# Nanobody replacements at a strand-rich site on a SiaC family protein

An aspartate set in a β-strand, among tyrosines, aliphatic side chains and other charged residues, marks the site examined here. The target was a bacterial SiaC family regulatory phosphoprotein domain-containing protein, and the binder was a nanobody. Every structure, and every rise or fall in affinity, was computed rather than measured.

Target sequence: MNLFLIESSETTPQIRFDEEAHYLEIIGESYPENTAKFYNPLFDRITQYLATPGGKKLAVDLLLAYFNSSSLKVFMNLFDLLNEAAKKGAAIEVNWYFEAGNDLSQEYGLEFKEDLDALRFSVLQKEG

Starting nanobody: DVQLVESGGGLVQAGGSLRLSCAASGFTLSSQNMYWGRQAPGKGREWVSGIRGSIGATAYASSVKGRFTISRDNAKNTLYLQMNNLKPEDTALYYCVKDDDYFWDGFLKPNDYAYWGQGTQVTVSS

Folding the sequences together gives this model.
Amino acid sequence: MNLFLIESSETTPQIRFDEEAHYLEIIGESYPENTAKFYNPLFDRITQYLATPGGKKLAVDLLLAYFNSSSLKVFMNLFDLLNEAAKKGAAIEVNWYFEAGNDLSQEYGLEFKEDLDALRFSVLQKEG
Amino acid sequence: DVQLVESGGGLVQAGGSLRLSCAASGFTLSSQNMYWGRQAPGKGREWVSGIRGSIGATAYASSVKGRFTISRDNAKNTLYLQMNNLKPEDTALYYCVKDDDYFWDGFLKPNDYAYWGQGTQVTVSS
Repeated sequence: MNLFLIESSETTPQIRFDEEAHYLEIIGESYPENTAKFYNPLFDRITQYLATPGGKKLAVDLLLAYFNSSSLKVFMNLFDLLNEAAKKGAAIEVNWYFEAGNDLSQEYGLEFKEDLDALRFSVLQKEG
Repeated sequence: DVQLVESGGGLVQAGGSLRLSCAASGFTLSSQNMYWGRQAPGKGREWVSGIRGSIGATAYASSVKGRFTISRDNAKNTLYLQMNNLKPEDTALYYCVKDDDYFWDGFLKPNDYAYWGQGTQVTVSS
């Protein structure tokens, strides 16, 4: 069983981690009441996945219309985790999507990208 | 079992429009990378348009951008290609394509192991 799925709520994004497809997506808005409680299960699952000998491949898509400062720290920690795995040879690609007109999301994506030296990180305007 | 069934092709005059459909079964289309491809007579297969995962981001080959629109109806598990302002060079067998590879390498085309449907013929006459 290699599918981790959280449906979106008023304050939390949809999360889909399909280990067989080597794919993680996080879509929506993120301002959970208890940030650690919401995100720790995902981090545990990603850490386990990255520790497997054959699980060194991961594509990650994010589309976040809004997120608060505690979620910002979560994303920083996620990308640092993935960057360290990429330094060790994992084939990891992150796509940070932003909607047209969401300049703040674009700016945060570019800031994340600047701080990552091994992780392939792209900041992309969502078309469609 | 994965099955992709294309329909909606036909003969149309240049400048006309067609809407292609792809009924998918054996998987959930809404969370999948899906593409339209085509093969003109005597030519190789060409990527036309794609829609990415649950994100729903779309992309188009430069030859069709502004004229073609990819979309999907998740309730019907069906992919669409709206083709407007058709040209004779759009004449081809059009395929619905399922691709399990989520990686971008700077080129917007499905990998060689993607699953292709049987195709629907589009013929554009002058």

Residues are numbered sequentially along each chain, not by an antibody scheme. The nanobody's CDR2 lay against the target's Asp61, Glu25 and Tyr97, and its CDR3 against the target's Tyr23, Lys57 and Glu93. Each variant was built from and compared with the reference, the best design up to that point.

## S31T + F103Q

Binder Ser31 grazed the target's Arg16, while Phe103 rested on the target's Lys57, Leu58, Ala59 and Glu93. Predicted affinity was higher, and this variant became the reference. Thr31 remained peripheral, and Gln103 kept the contacts with Lys57 and Glu93. A polar amide may suit these charged neighbours better than a phenyl ring, although neither replacement was tested alone.

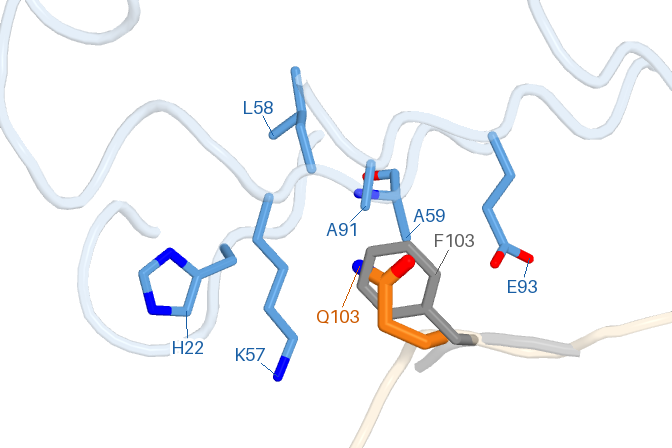
F103Q beside target Lys57, Leu58, Ala59 and Glu93, with the old side chain gray, the new one orange and target residues blue. In every panel, a dashed line is a polar contact in that particular model; the text counts only contacts that most of the models share.

## I55Y + Y102W

Binder Ile55 sat against the target's Ile27, Asp61, Tyr97 and Lys126, and Tyr102 against the target's Ala21 and Tyr23. Predicted affinity was far lower, and the reference was kept. No reliable binding pose emerged, possibly because larger rings crowded one or both patches.

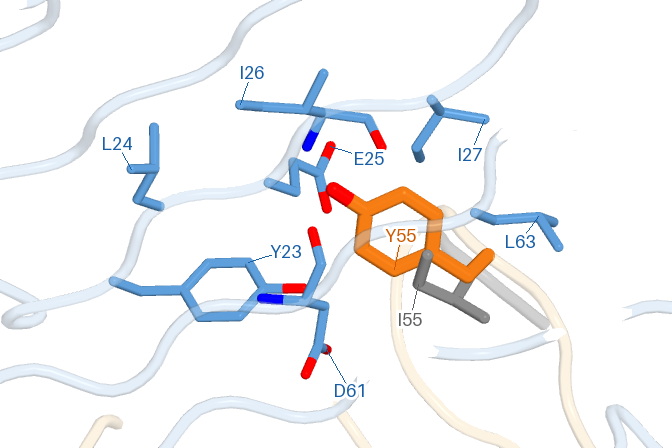
I55Y, overlaid on the earlier pose, near target Glu25, Ile27, Asp61 and Leu63.

## Y102K + D105N + F107W

Besides binder Tyr102, this variant altered Asp105, which formed a salt bridge with the target's Arg120, and Phe107, which brushed the target's Leu124. It was discarded with a much lower predicted affinity. The complex could not be modelled with confidence; losing the ring that lay on target Tyr23 was one plausible cause.

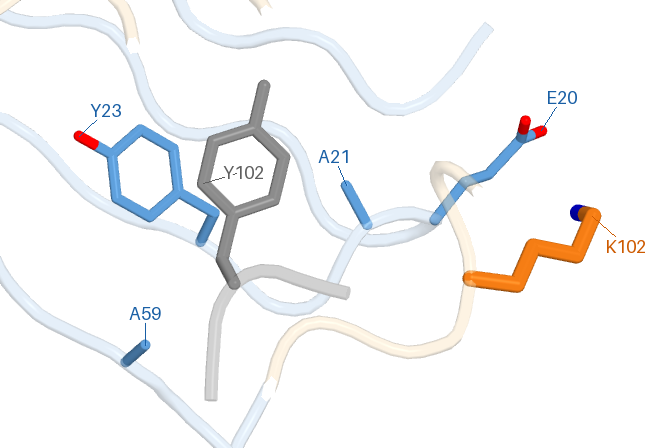
Y102K, overlaid on the earlier pose, near target Glu20, Ala21 and Tyr23.

## I55L + Y102W

Binder Ile55, next to target Ile27, was exchanged for its isomer, and Tyr102, on target Tyr23, again became tryptophan. Predicted affinity was again far lower, with no dependable pose. Either the shared tryptophan was poorly tolerated or the site was sensitive even to the branching of residue 55.

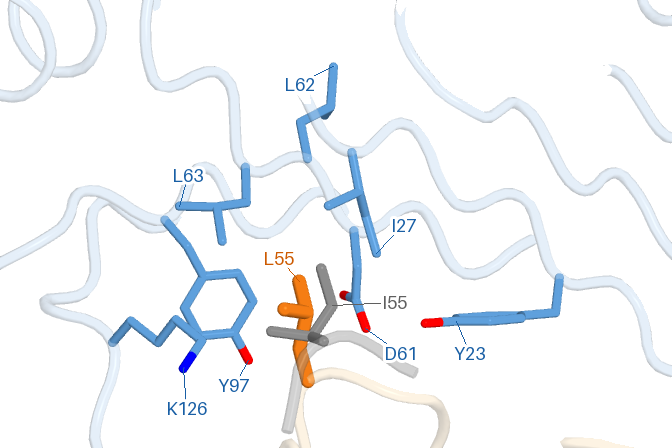
I55L among target Ile27, Asp61, Leu63 and Tyr97.

## I55W + Q103L

This pair replaced binder Ile55 and Gln103, the latter lying on the target's Lys57 and Glu93. The reference stood, as predicted affinity was much lower and the binder's placement uncertain. Because the nonpolar Phe103 had been accommodated earlier, tryptophan at 55 seemed the likelier obstacle.

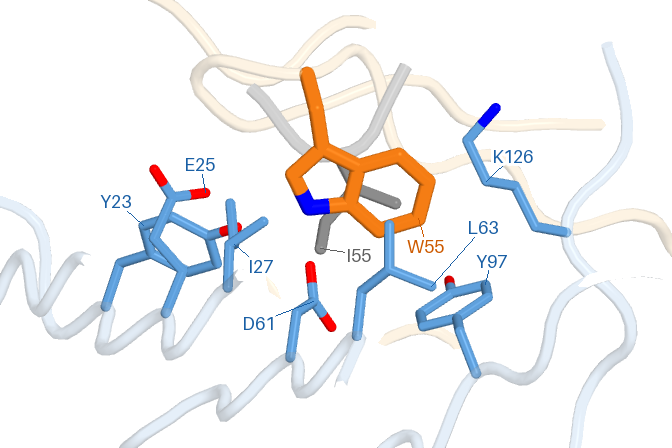
I55W among target Glu25, Ile27, Asp61 and Leu63.

## R52V + D101T

Binder Arg52 formed a salt bridge with the target's Asp61, whereas Asp101 only skimmed the target's Lys57. Replacing both gave a far lower predicted affinity and no credible pose. Valine has neither the reach nor the charge to pair with Asp61, which probably mattered more than the marginal contact at 101.

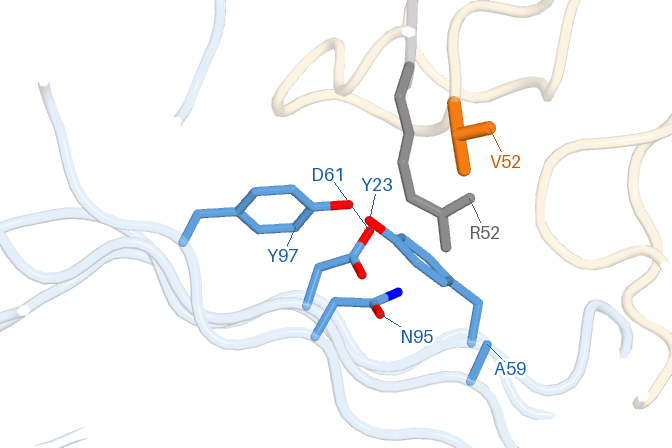
R52V near target Tyr23, Asp61 and Tyr97.

## R52K + Q103E

Here binder Arg52, the partner of target Asp61, kept its charge, and Gln103, beside target Lys57 and Glu93, became acidic. Predicted affinity was much lower, and no pose was well defined. Lysine may not reproduce arginine's planar hydrogen bonding, or the new glutamate may have been repelled by Glu93.

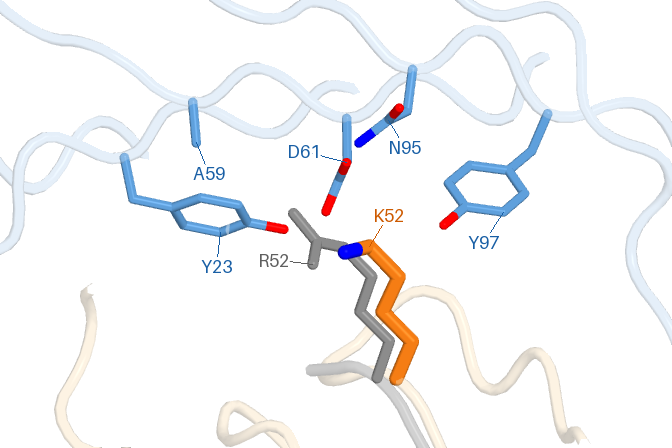
R52K near target Tyr23, Asp61 and Tyr97.

## I55L + Q103I

Binder Ile55, on target Ile27 and Tyr97, and Gln103, on target Lys57 and Glu93, were changed together. A far lower predicted affinity ruled the variant out, and its docking was unresolved. Since Tyr102 was intact this time, suspicion of Leu55 grew, though β-branched Ile103 could also have strained CDR3.

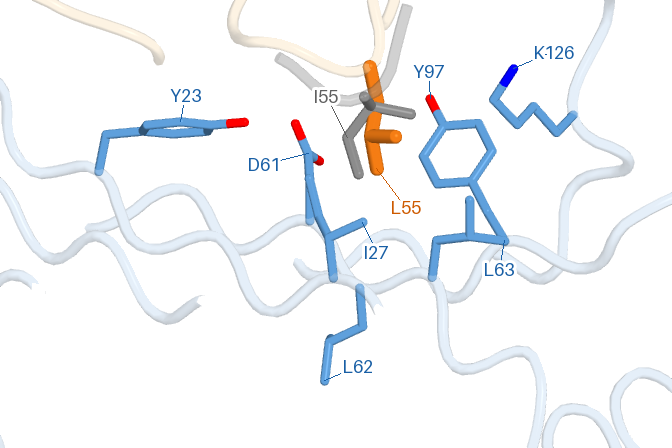
I55L near target Ile27, Leu62, Leu63 and Lys126.

## S54L + A57F

Binder Ser54 hydrogen-bonded to the target's Glu25, and Ala57 lay against the target's Tyr97. Predicted affinity was much lower, without a trustworthy pose, so the reference remained. Leucine lacks the hydroxyl, and both replacements added bulk where CDR2 may have had little room.

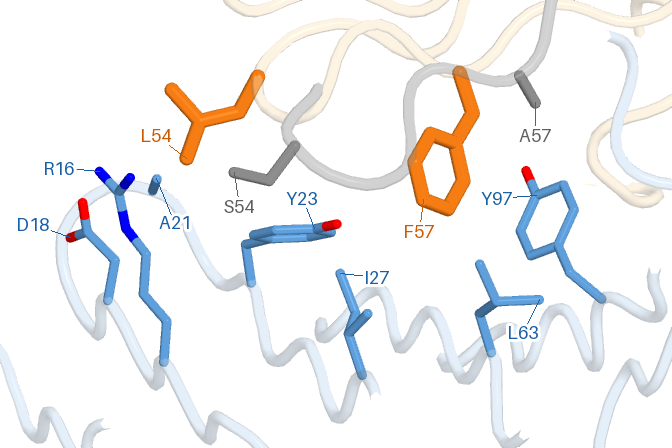
S54L and A57F with target Arg16, Tyr23, Ile27 and Tyr97.

## W104V + N111S

Binder Trp104 hydrogen-bonded through its backbone to the target's Glu93, and Asn111 had no persistent contact. This variant had higher predicted affinity and became the reference. Val104 kept the backbone bond, binder Gln103 gained hydrogen bonds to the backbone of target Leu58 and Ala91, and binder Ile55 reached target Leu63. A small resettling of the loops may explain the gain.

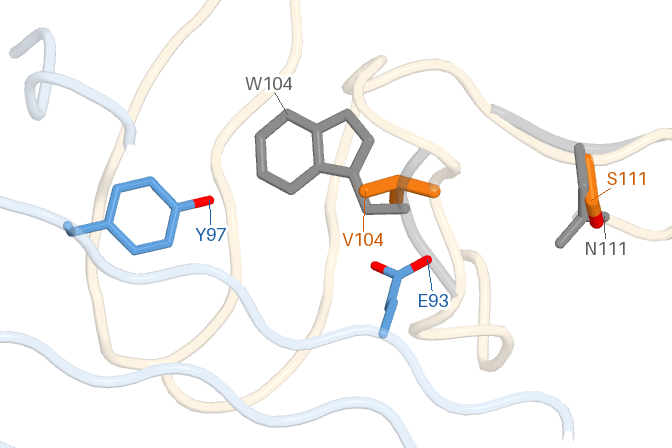
W104V and N111S with target Glu93 and Tyr97.

## T58L + V104W

Binder Thr58 bonded to the backbone of the target's Glu127 through both its main chain and its hydroxyl, while Val104 held the backbone bond to target Glu93. Predicted affinity was lower, and neither change was retained. Leu58 kept the main-chain bond and leaned on target Glu127 and Gly128, and Trp104 still bonded to Glu93. However, the hydroxyl bond and binder Gln103's recent backbone bonds were gone, which may have outweighed the added packing.

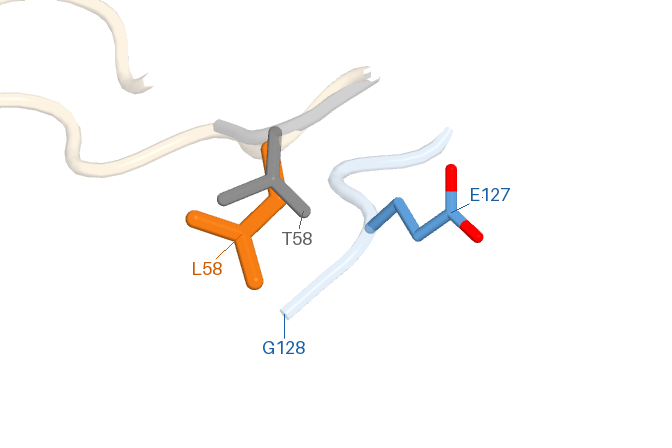
T58L beside target Glu127 and Gly128.

## N33Y + V104W

Binder Asn33 made no lasting target contact, and Val104 was bonded to target Glu93. Predicted affinity was higher, making this the new reference. Tyr33 made no steady contact either, and Trp104 only grazed target Glu93, Asn95 and Tyr97.

The larger changes lay elsewhere. Binder Arg52 gained a salt bridge to target Glu93 and packed on target Tyr23, and the Ser54 backbone bonded to target Glu25. Binder Thr31, Ile55 and Thr58 lost contacts with target Arg16, Tyr97 and Glu127, respectively. Tyr33 may have reshaped the loops indirectly, since restoring Trp104 alongside T58L had brought no gain.

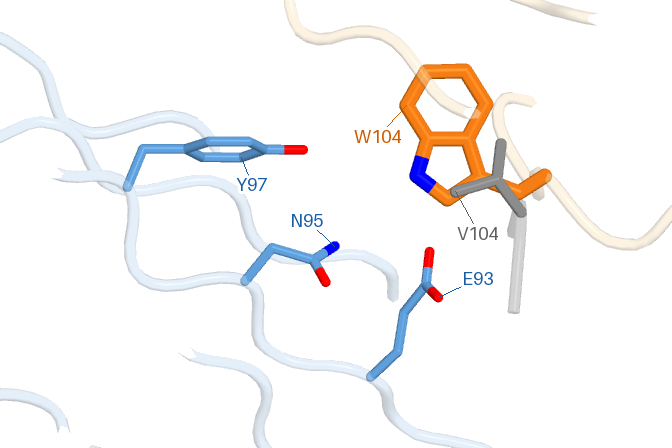
V104W near target Glu93, Asn95 and Tyr97.

## I55L + A57M + Y102L

Binder Ile55 now made backbone hydrogen bonds to target Glu25 and Lys126 and nestled against target Ile27, Leu62 and Leu63. Ala57 touched target Tyr97, and Tyr102 lay on target Tyr23 while pairing its backbone with target Ala21. Predicted affinity was far lower, and the variant was dropped. No convincing pose was found, suggesting that hydrophobicity could not substitute for shape at one or more of these positions.

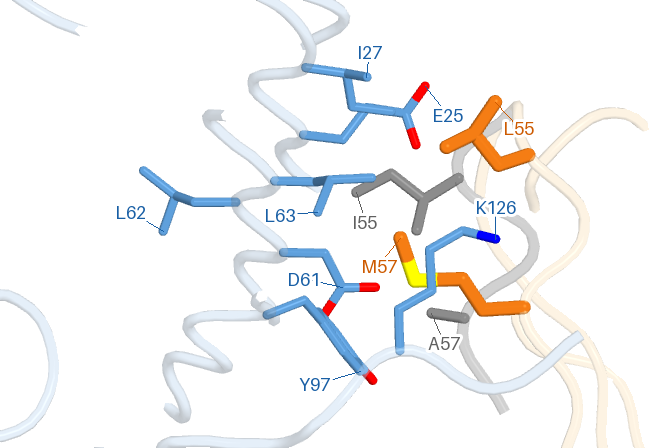
I55L and A57M near target Ile27, Asp61, Leu63 and Tyr97.

## T58L + D105N + K109N

Binder Thr58 by now only brushed target Tyr97 and Glu127, Asp105 had no stable partner, and Lys109 lay close to the target's Lys57. Predicted affinity was higher, and all three replacements were carried forward. Leu58 stayed marginal and neither asparagine made a steady contact, while binder Ile55 regained target Tyr97 and lost Leu62. Relief of lysine–lysine repulsion was a plausible cause. T58L probably cost less than before because the threonine's hydrogen bonds had already gone.

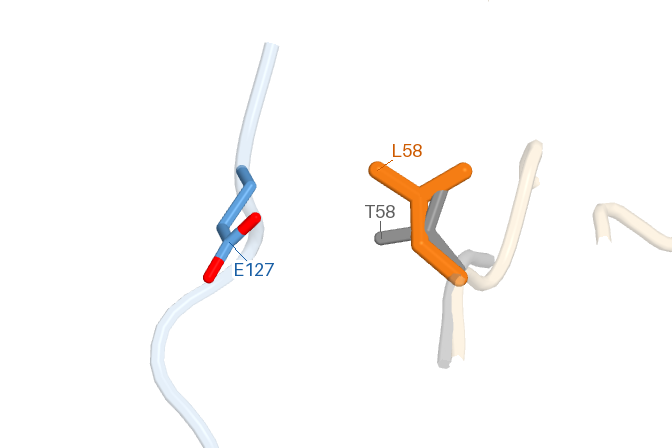
T58L beside target Glu127.

## R52A + Y102A

Binder Arg52 bridged target Asp61 and Glu93, and both it and Tyr102 rested on target Tyr23. Truncating them left predicted affinity much lower and the pose indeterminate. Alanines could supply neither the salt bridges nor comparable packing, so the centre of the interface was probably lost.

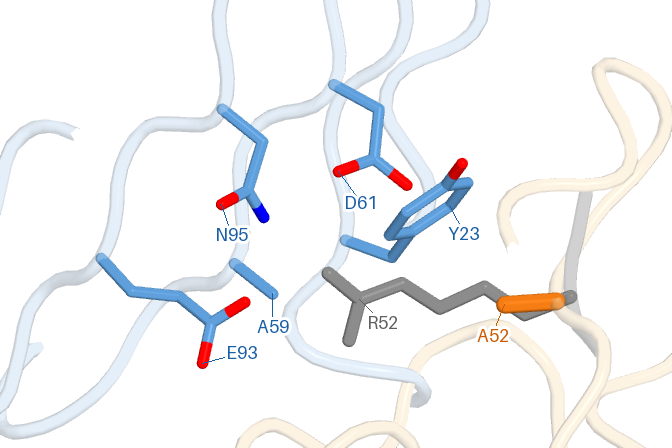
R52A, overlaid on the earlier pose, near target Tyr23, Asp61 and Glu93.

## T31G + G53D + Y102K

Binder Thr31 lightly touched target Arg16, Gly53 skimmed target Tyr23 and Glu25, and Tyr102 covered target Ala21 and Tyr23. With predicted affinity far lower and no reliable pose, the reference was unchanged. An aspartate near Glu25 may have been repelled, and the aromatic packing at 102 was again removed.

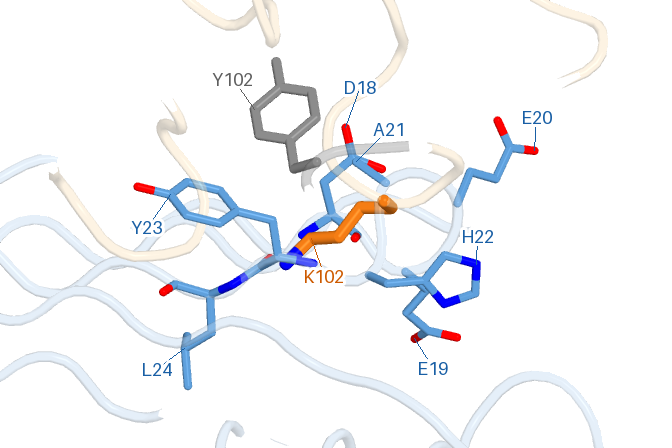
Y102K, overlaid on the earlier pose, near target Glu20, Ala21, His22 and Tyr23.

## R52F + I55F

Binder Arg52 paired with target Asp61 and Glu93, and Ile55 lay among target Ile27, Leu63 and Tyr97. Predicted affinity was much lower, and the variant was set aside. Its pose was uncertain, perhaps because the acids lost their countercharge and a ring fitted poorly at 55.

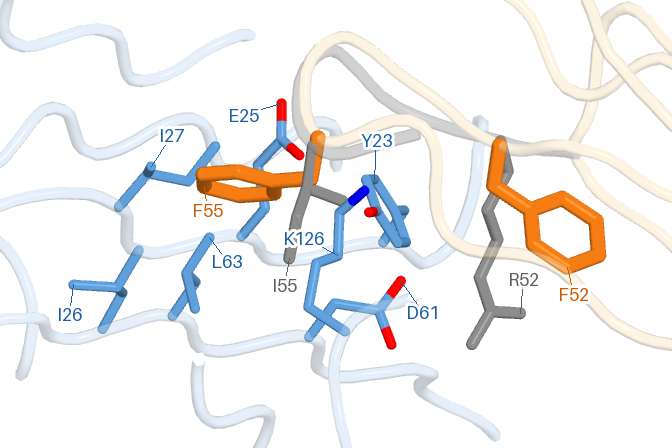
R52F and I55F, overlaid on the earlier pose, near target Tyr23, Ile27, Asp61 and Leu63.

## The resulting design

The best design was the T58L + D105N + K109N variant, which also carried S31T, N33Y, F103Q and N111S, with Trp104 restored. Its predicted affinity was far higher than that of the starting nanobody, and its interface was modelled with confidence.

Final sequence: DVQLVESGGGLVQAGGSLRLSCAASGFTLSTQYMYWGRQAPGKGREWVSGIRGSIGALAYASSVKGRFTISRDNAKNTLYLQMNNLKPEDTALYYCVKDDDYQWNGFLNPSDYAYWGQGTQVTVSS

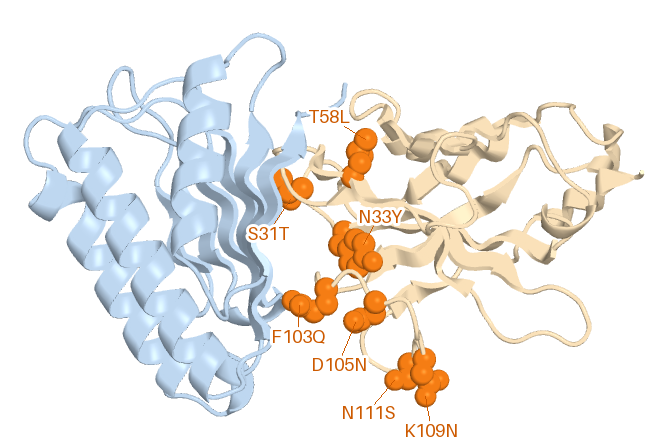
The final complex, with the target pale blue, the binder pale orange and side chains that differ from the start as orange spheres.

## What the predictions favor at this site

The predictions favored three binder anchors: arginine at 52 to bridge target Asp61 and Glu93, isoleucine at 55 to fit among target Ile27, Leu63 and Tyr97, and tyrosine at 102 to cover target Ala21 and Tyr23. Every variant that altered one of them had far lower predicted affinity, even with conservative replacements, although each also carried other changes.

Around these anchors, the final model used small CDR2 residues: Ser54 hydrogen-bonded to target Gln14 and Glu25, and Ala57 lay on target Tyr97. In CDR3, Asp101 formed a salt bridge with target Lys57, and the neutral, polar Gln103 packed on that lysine and bonded to the backbone of target His22.

The computed results argued against added bulk at binder positions 54, 55 and 57 and, more tentatively, against like charges near target Glu25, Glu93 or Lys57. Predicted gains came from variants that kept the anchors and adjusted the residues around them.